User: What is the target, and where does the binder sit?

Advisor: It is a nucleotidyltransferase domain-containing protein from Paenibacillus sp. GP183, possibly just one domain of it. The site spans helices, strands and loops, mixing hydrophobic side chains with several aspartates. All structures and binding effects here come from computation, not measurement.

User: Here is the target sequence: MLPQVVELTMNKLCCSLNRNTSNIESVYIYGSVALGDYIEGSSDIDFIAILREQPSISDIQAISAAHEEVENGIPNTDIMGAYLLINDLGKPGSEISSLLTYYNKQLHADGRGADINPITWWILKNHGIRIYGRALDVRFNLSDIED

And here is the starting design, a 67-residue minibinder: MEEEDDDKKEIKWLKKWLKKFKKELKDAEVKFKGSGGDDDDRYRYRIYYLFKQIFFTIKLLLRFLRQ

How do they fit together?

Advisor: Two binder helices meet the site. The first lies against the target's stretch from Asn117 to Trp122, while the second reaches across to target Asp44, Asp46 and Leu35. Each candidate carries mutations in the binder and is compared with the working design, the best so far.

User: What happens with R42E and R46I in the second helix?

Advisor: The pair is predicted to be damaging. Glu42 turns a like-charge encounter with target Arg112 into a salt bridge, and Ile46, at a position with no steady contact before, leans on the same arginine. Both look helpful, so the contacts explain little, although binder Asp41 loses its hydrogen bond to target Asn104.

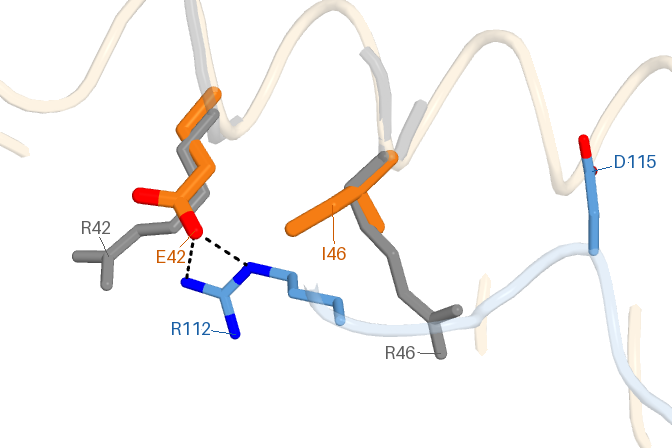
R42E and R46I near target Arg112 and Asp115, with old side chains gray, new ones orange and target residues blue. Each close-up shows one of several predicted models, with close polar atoms joined by dashes; only those that persist from model to model count as bonds in the text.

User: How about Y49A with F56M?

Advisor: This candidate is less likely to bind, by the model. Tyr49 rests on target Asp115 and hydrogen-bonds to its backbone, whereas alanine hardly reaches it. Met56 keeps the phenylalanine's contacts with target Gly31, Leu35 and Ile123 but misses Ser32. Either loss could be responsible.

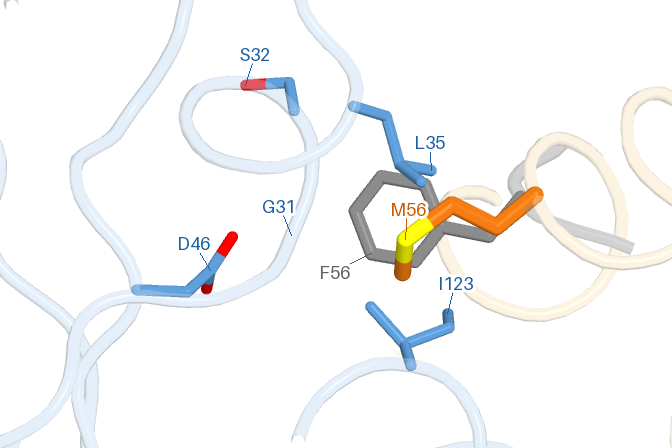
F56M among target Gly31, Ser32, Leu35 and Ile123.

User: And W17M with Y49K?

Advisor: The predicted effect is damaging. In the first helix, Met17 still covers target Pro118 and Ile119 but gives up Asn117. Lys49 trades the tyrosine's backbone hydrogen bond for salt bridges to target Asp46 and Asp115, while binder Leu60 slips off target Ile123. The new charge pairs apparently don't compensate.

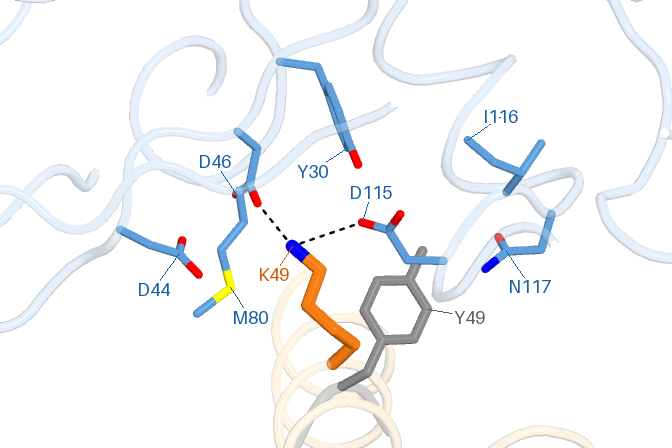
Y49K near target Asp46 and Asp115.

User: What do E10K and L60F do?

Advisor: They make the design far less likely to bind, by the model. Position 10, in the first helix, touches target Trp122 with either charge. Phe60, in the second, keeps Trp122 but exchanges target Ile123 for Leu35 and His127. The ring may fit poorly where leucine sits, though the charge reversal could also contribute.

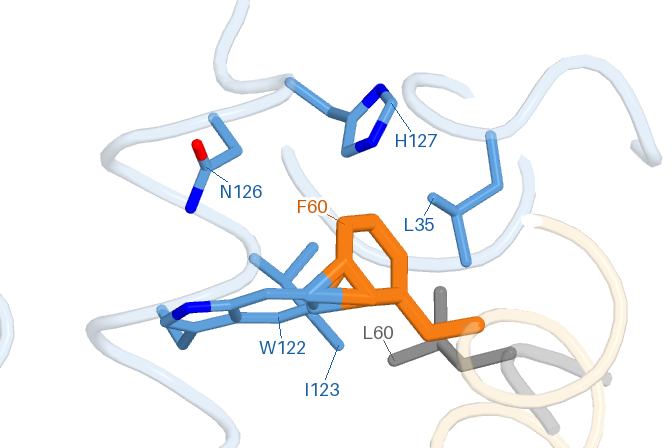
L60F beside target Leu35, Trp122, Ile123 and His127.

User: What about F21I and D41S?

Advisor: Together they are predicted to be damaging. Phe21, on the first helix, lies against target Asn117 and Ile119, while the shorter isoleucine finds no lasting partner. Ser41 lacks the aspartate's hydrogen bond to target Asn104. Other contacts shift too, with binder Trp13 leaving target Trp122, so the cause is unclear.

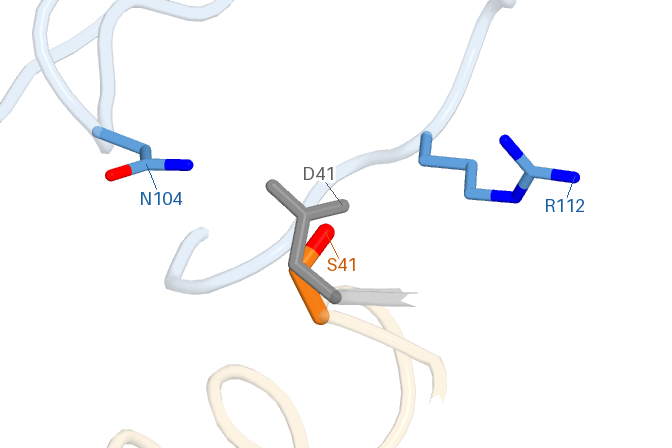
D41S near target Asn104 and Arg112.

User: How does F56L with K59P fare?

Advisor: It is predicted to be severely damaging, and no reliable bound arrangement emerges. The mutations remove the ring lying against target Gly31, Ser32, Leu35 and Ile123, along with the lysine's salt bridge to target Asp37. Proline also tends to break helices, so the second helix itself may suffer.

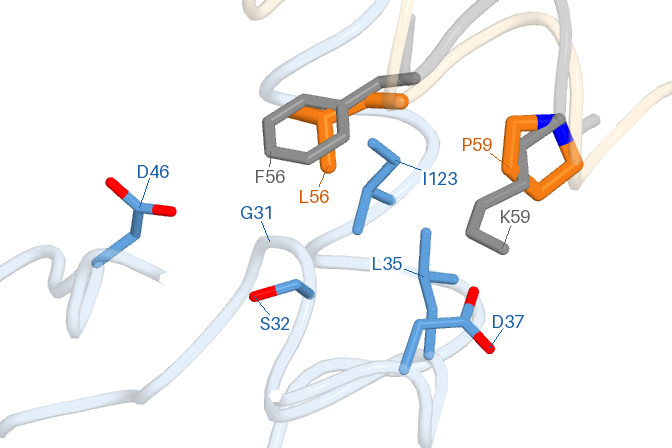
F56L and K59P near target Leu35, Asp37 and Ile123.

User: And R46Y with Y48L?

Advisor: By the model, that candidate is less likely to bind. Tyr46 picks up a contact with target Ala114. Leu48, however, loses both the tyrosine's hydrogen bond to target Asp44 and its packing against Met80. A purely hydrophobic side chain cannot supply that bond, which plausibly matters.

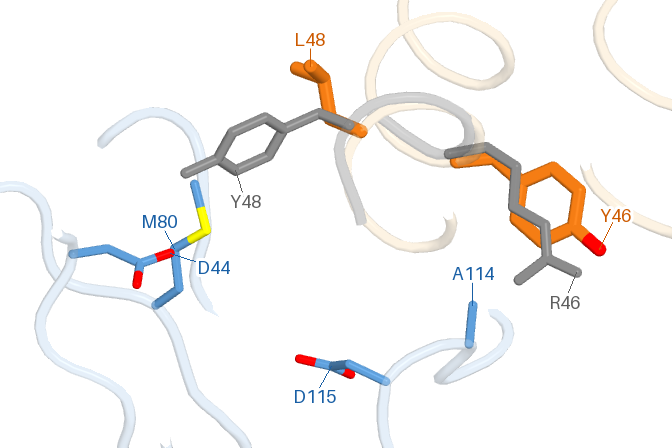
Y48L and R46Y near target Asp44, Met80 and Ala114.

User: What comes of W13Y and R63Q?

Advisor: The combination is predicted to be damaging. Trp13 nestles among target Pro118, Ile119, Trp122 and Ile145, and tyrosine gains Leu142 there but loses Trp122. Position 63, late in the second helix, only grazes the target with either residue. The smaller ring at 13 is thus the likelier cause, though it isn't isolated.

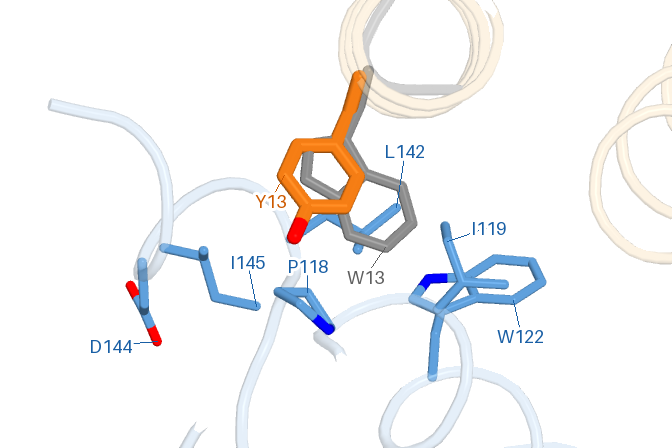
Y13 in place of tryptophan (W13Y) among target Pro118, Ile119, Trp122, Leu142 and Ile145.

User: How about K9R with Y48H?

Advisor: These are predicted to be tolerated, with little change, so the working design stays. Lys9 only brushes target Ile145 and Glu146, and arginine makes no steady contact. His48 preserves both the hydrogen bond to target Asp44 and the packing on Met80. Set beside the leucine variant, this suggests that position 48 suits a ring able to donate a hydrogen bond.

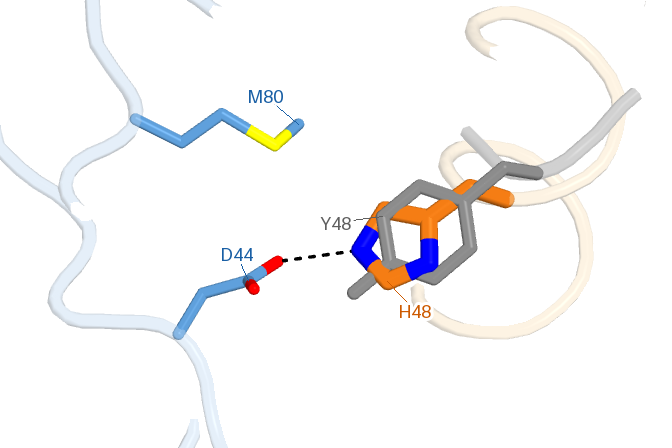
Y48H beside target Asp44 and Met80.

User: What do Y45L and Q53Y do in the second helix?

Advisor: They are predicted to be advantageous, and both enter the working design. Leu45 keeps target Tyr103 while swapping Met80 for Gly113. Gln53 only skims target Asn117, Ile119 and Thr120, whereas tyrosine packs against them and hydrogen-bonds to Thr120. Filling that space may drive the gain, although the mutations come together. The bond from binder Asp41 to target Asn104 disappears here too, so it seems dispensable.

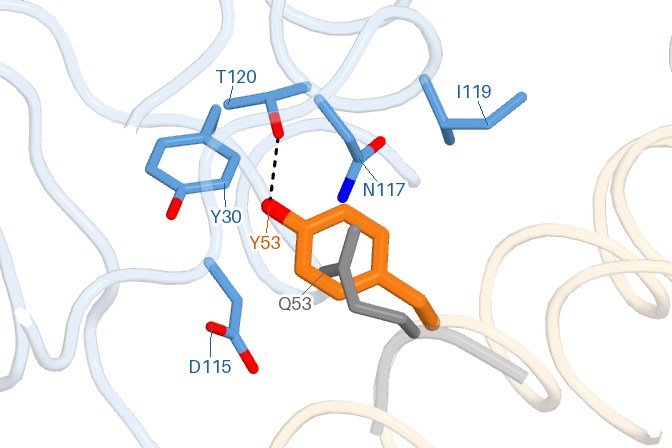
Q53Y beside target Asn117, Ile119 and Thr120.

User: And K16R with L60I?

Advisor: This candidate is much less likely to bind, by the model, which cannot place it with confidence. Lys16, on the first helix, has only a glancing contact with target Glu146, while Leu60 sits against target Trp122 and Ile123. Isoleucine branches closer to the backbone and may spoil that fit, but the arginine cannot be ruled out.

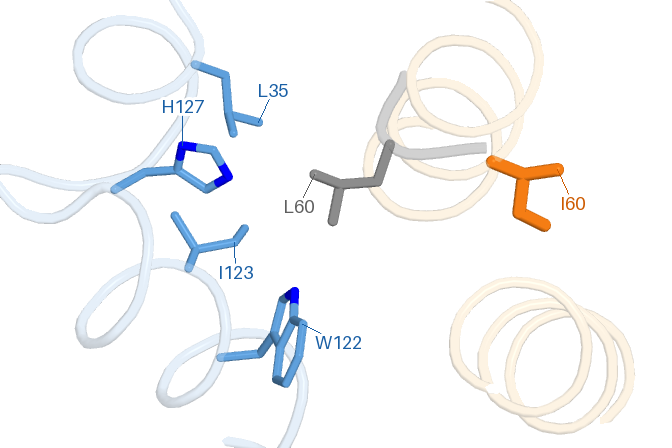
L60I near target Trp122 and Ile123, with the variant laid onto the working design's pose.

User: What about F21Y and L45R?

Advisor: The prediction is strongly damaging. Tyr21 stays on target Ile119 and hydrogen-bonds to Asn117 instead of packing on it. Arg45 retains target Tyr103 but loses Gly113 and brings a positive charge close to Arg112. Repulsion is a plausible cause, and binder Arg46 also loses a salt bridge it makes with target Asp115 in the working design.

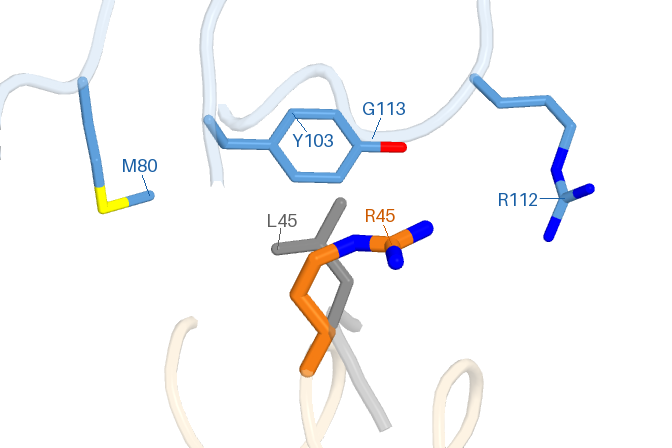
L45R near target Tyr103, Arg112 and Gly113.

User: How does E10F with K52A turn out?

Advisor: It is predicted to be highly damaging, leaving no trustworthy model of the complex. Lys52, in the second helix, forms salt bridges with target Asp44 and Asp46, and alanine would leave those charges without their partner. Phe10 also replaces the glutamate beside target Trp122 with a bulky ring, so the blame may be shared.

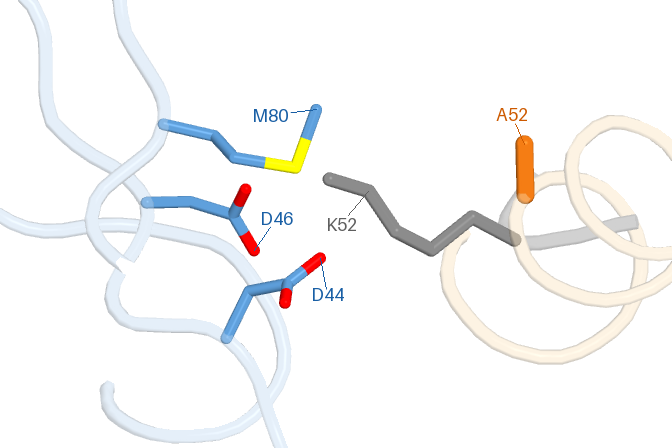
K52A near target Asp44 and Asp46, with the variant laid onto the working design's pose.

User: And Y49N with F55R?

Advisor: That candidate is more likely to bind, by the model, and becomes the working design. Tyr49 by now touches target Met80, Gly113 and Asp115, while asparagine keeps only Asp115. Position 55, also in the second helix, has no steady contact either way. The contacts don't explain the gain, though replacing an exposed hydrophobic ring with arginine might suit the binder's surface.

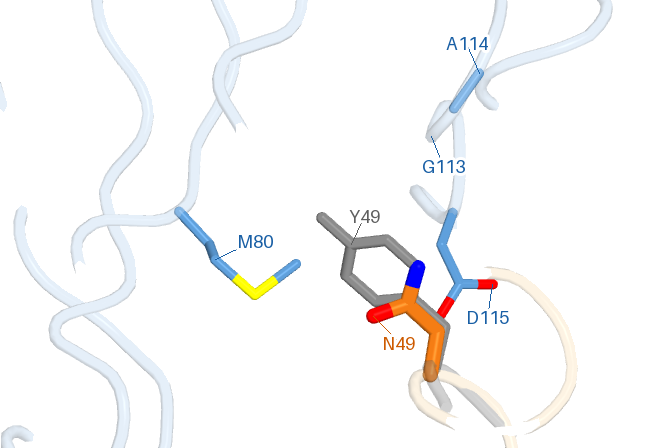
Y49N near target Met80, Gly113 and Asp115.

User: What happens with W17M and R63M?

Advisor: Both together are predicted to be tolerated, with no clear gain, so neither is kept. Met17 covers target Pro118 and Ile119 just as the tryptophan does. Met63 gives up the hydrogen bond that arginine now makes to target His127, at little apparent cost. This hints that Y49K caused the earlier setback involving W17M, although the surrounding design differs.

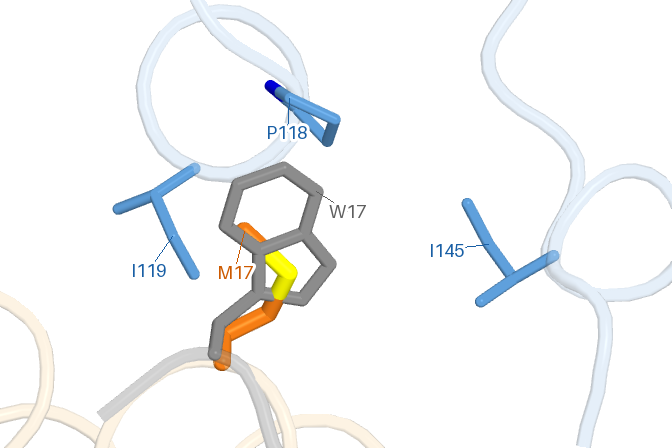
W17M beside target Pro118 and Ile119.

User: How about L45F with F56N?

Advisor: By the model, this design is far less likely to bind. Phe45 adds target Met80 and Gly113 to the contact with Tyr103. Asn56 keeps only target Leu35, abandoning Gly31, Ser32 and Ile123, and binder Tyr53 loses a hydrogen bond to target Tyr30. A small polar side chain probably serves this largely nonpolar patch poorly.

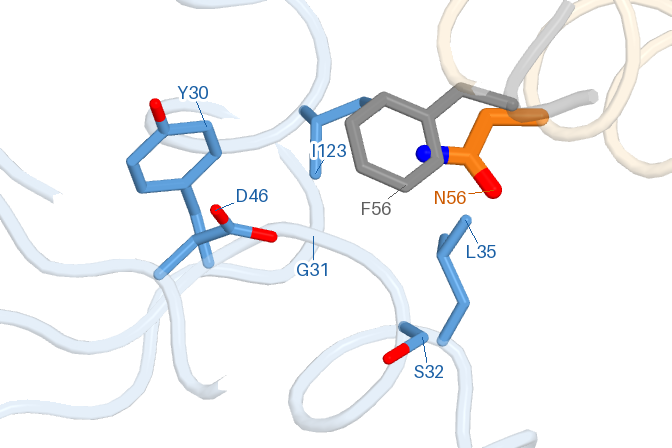
F56N among target Gly31, Ser32, Leu35 and Ile123.

User: And W13M with W17L?

Advisor: The pair is predicted to be very damaging. Leu17 retains target Pro118 and Ile119. Met13 holds on to target Leu142 and Ile145 but loses Pro118, Ile119, Trp122 and Phe140, and binder Tyr53 comes away from target Ile119 and Thr120. Losing the broad ring at 13 seems the likelier cause.

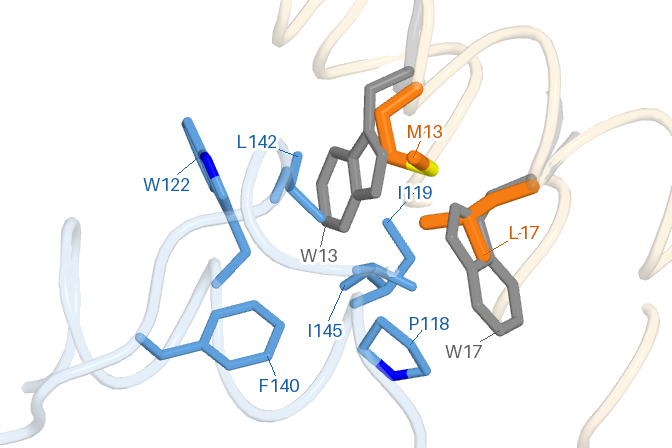
W13M and W17L near target Pro118, Ile119, Trp122, Phe140, Leu142 and Ile145.

User: Which design comes out best overall?

Advisor: The one carrying Y45L, Y49N, Q53Y and F55R. It is far more likely to bind than the start, by the model, and its predicted interface is confident.

Its sequence is: MEEEDDDKKEIKWLKKWLKKFKKELKDAEVKFKGSGGDDDDRYRLRIYNLFKYIRFTIKLLLRFLRQ

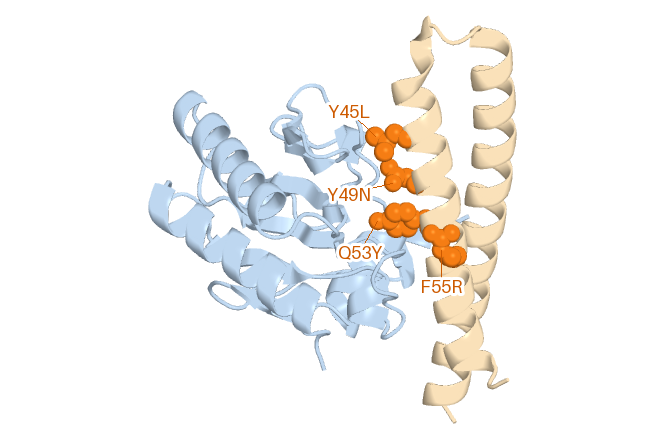
The final complex, with the target pale blue, the binder pale orange and side chains that differ from the start as orange spheres.

User: So what does this target want from a binder?

Advisor: Every candidate pairs two mutations, so single-position lessons are inferences. The predictions favor a hydrophobic core of binder Trp13 near target Pro118 and Trp122, Phe21 on target Ile119, Phe56 against target Leu35 and Ile123, and Leu60 on target Trp122. Binder position 17 accepts tryptophan or methionine.

Polar contacts complete the interface. The predictions favor binder Tyr53 bonding to target Thr120, tyrosine or histidine at 48 for target Asp44, Lys52 for target Asp44 and Asp46, and Lys59 for target Asp37. Binder Leu45, Asn49 and Arg55 belong to favored pairs.

They argue against shrinking the binder's rings at 13 and 56, reshaping Leu60, removing Lys52's charge, putting proline in the second helix, or placing arginine at 45 near target Arg112. Extra salt bridges alone are no assurance of better predicted binding.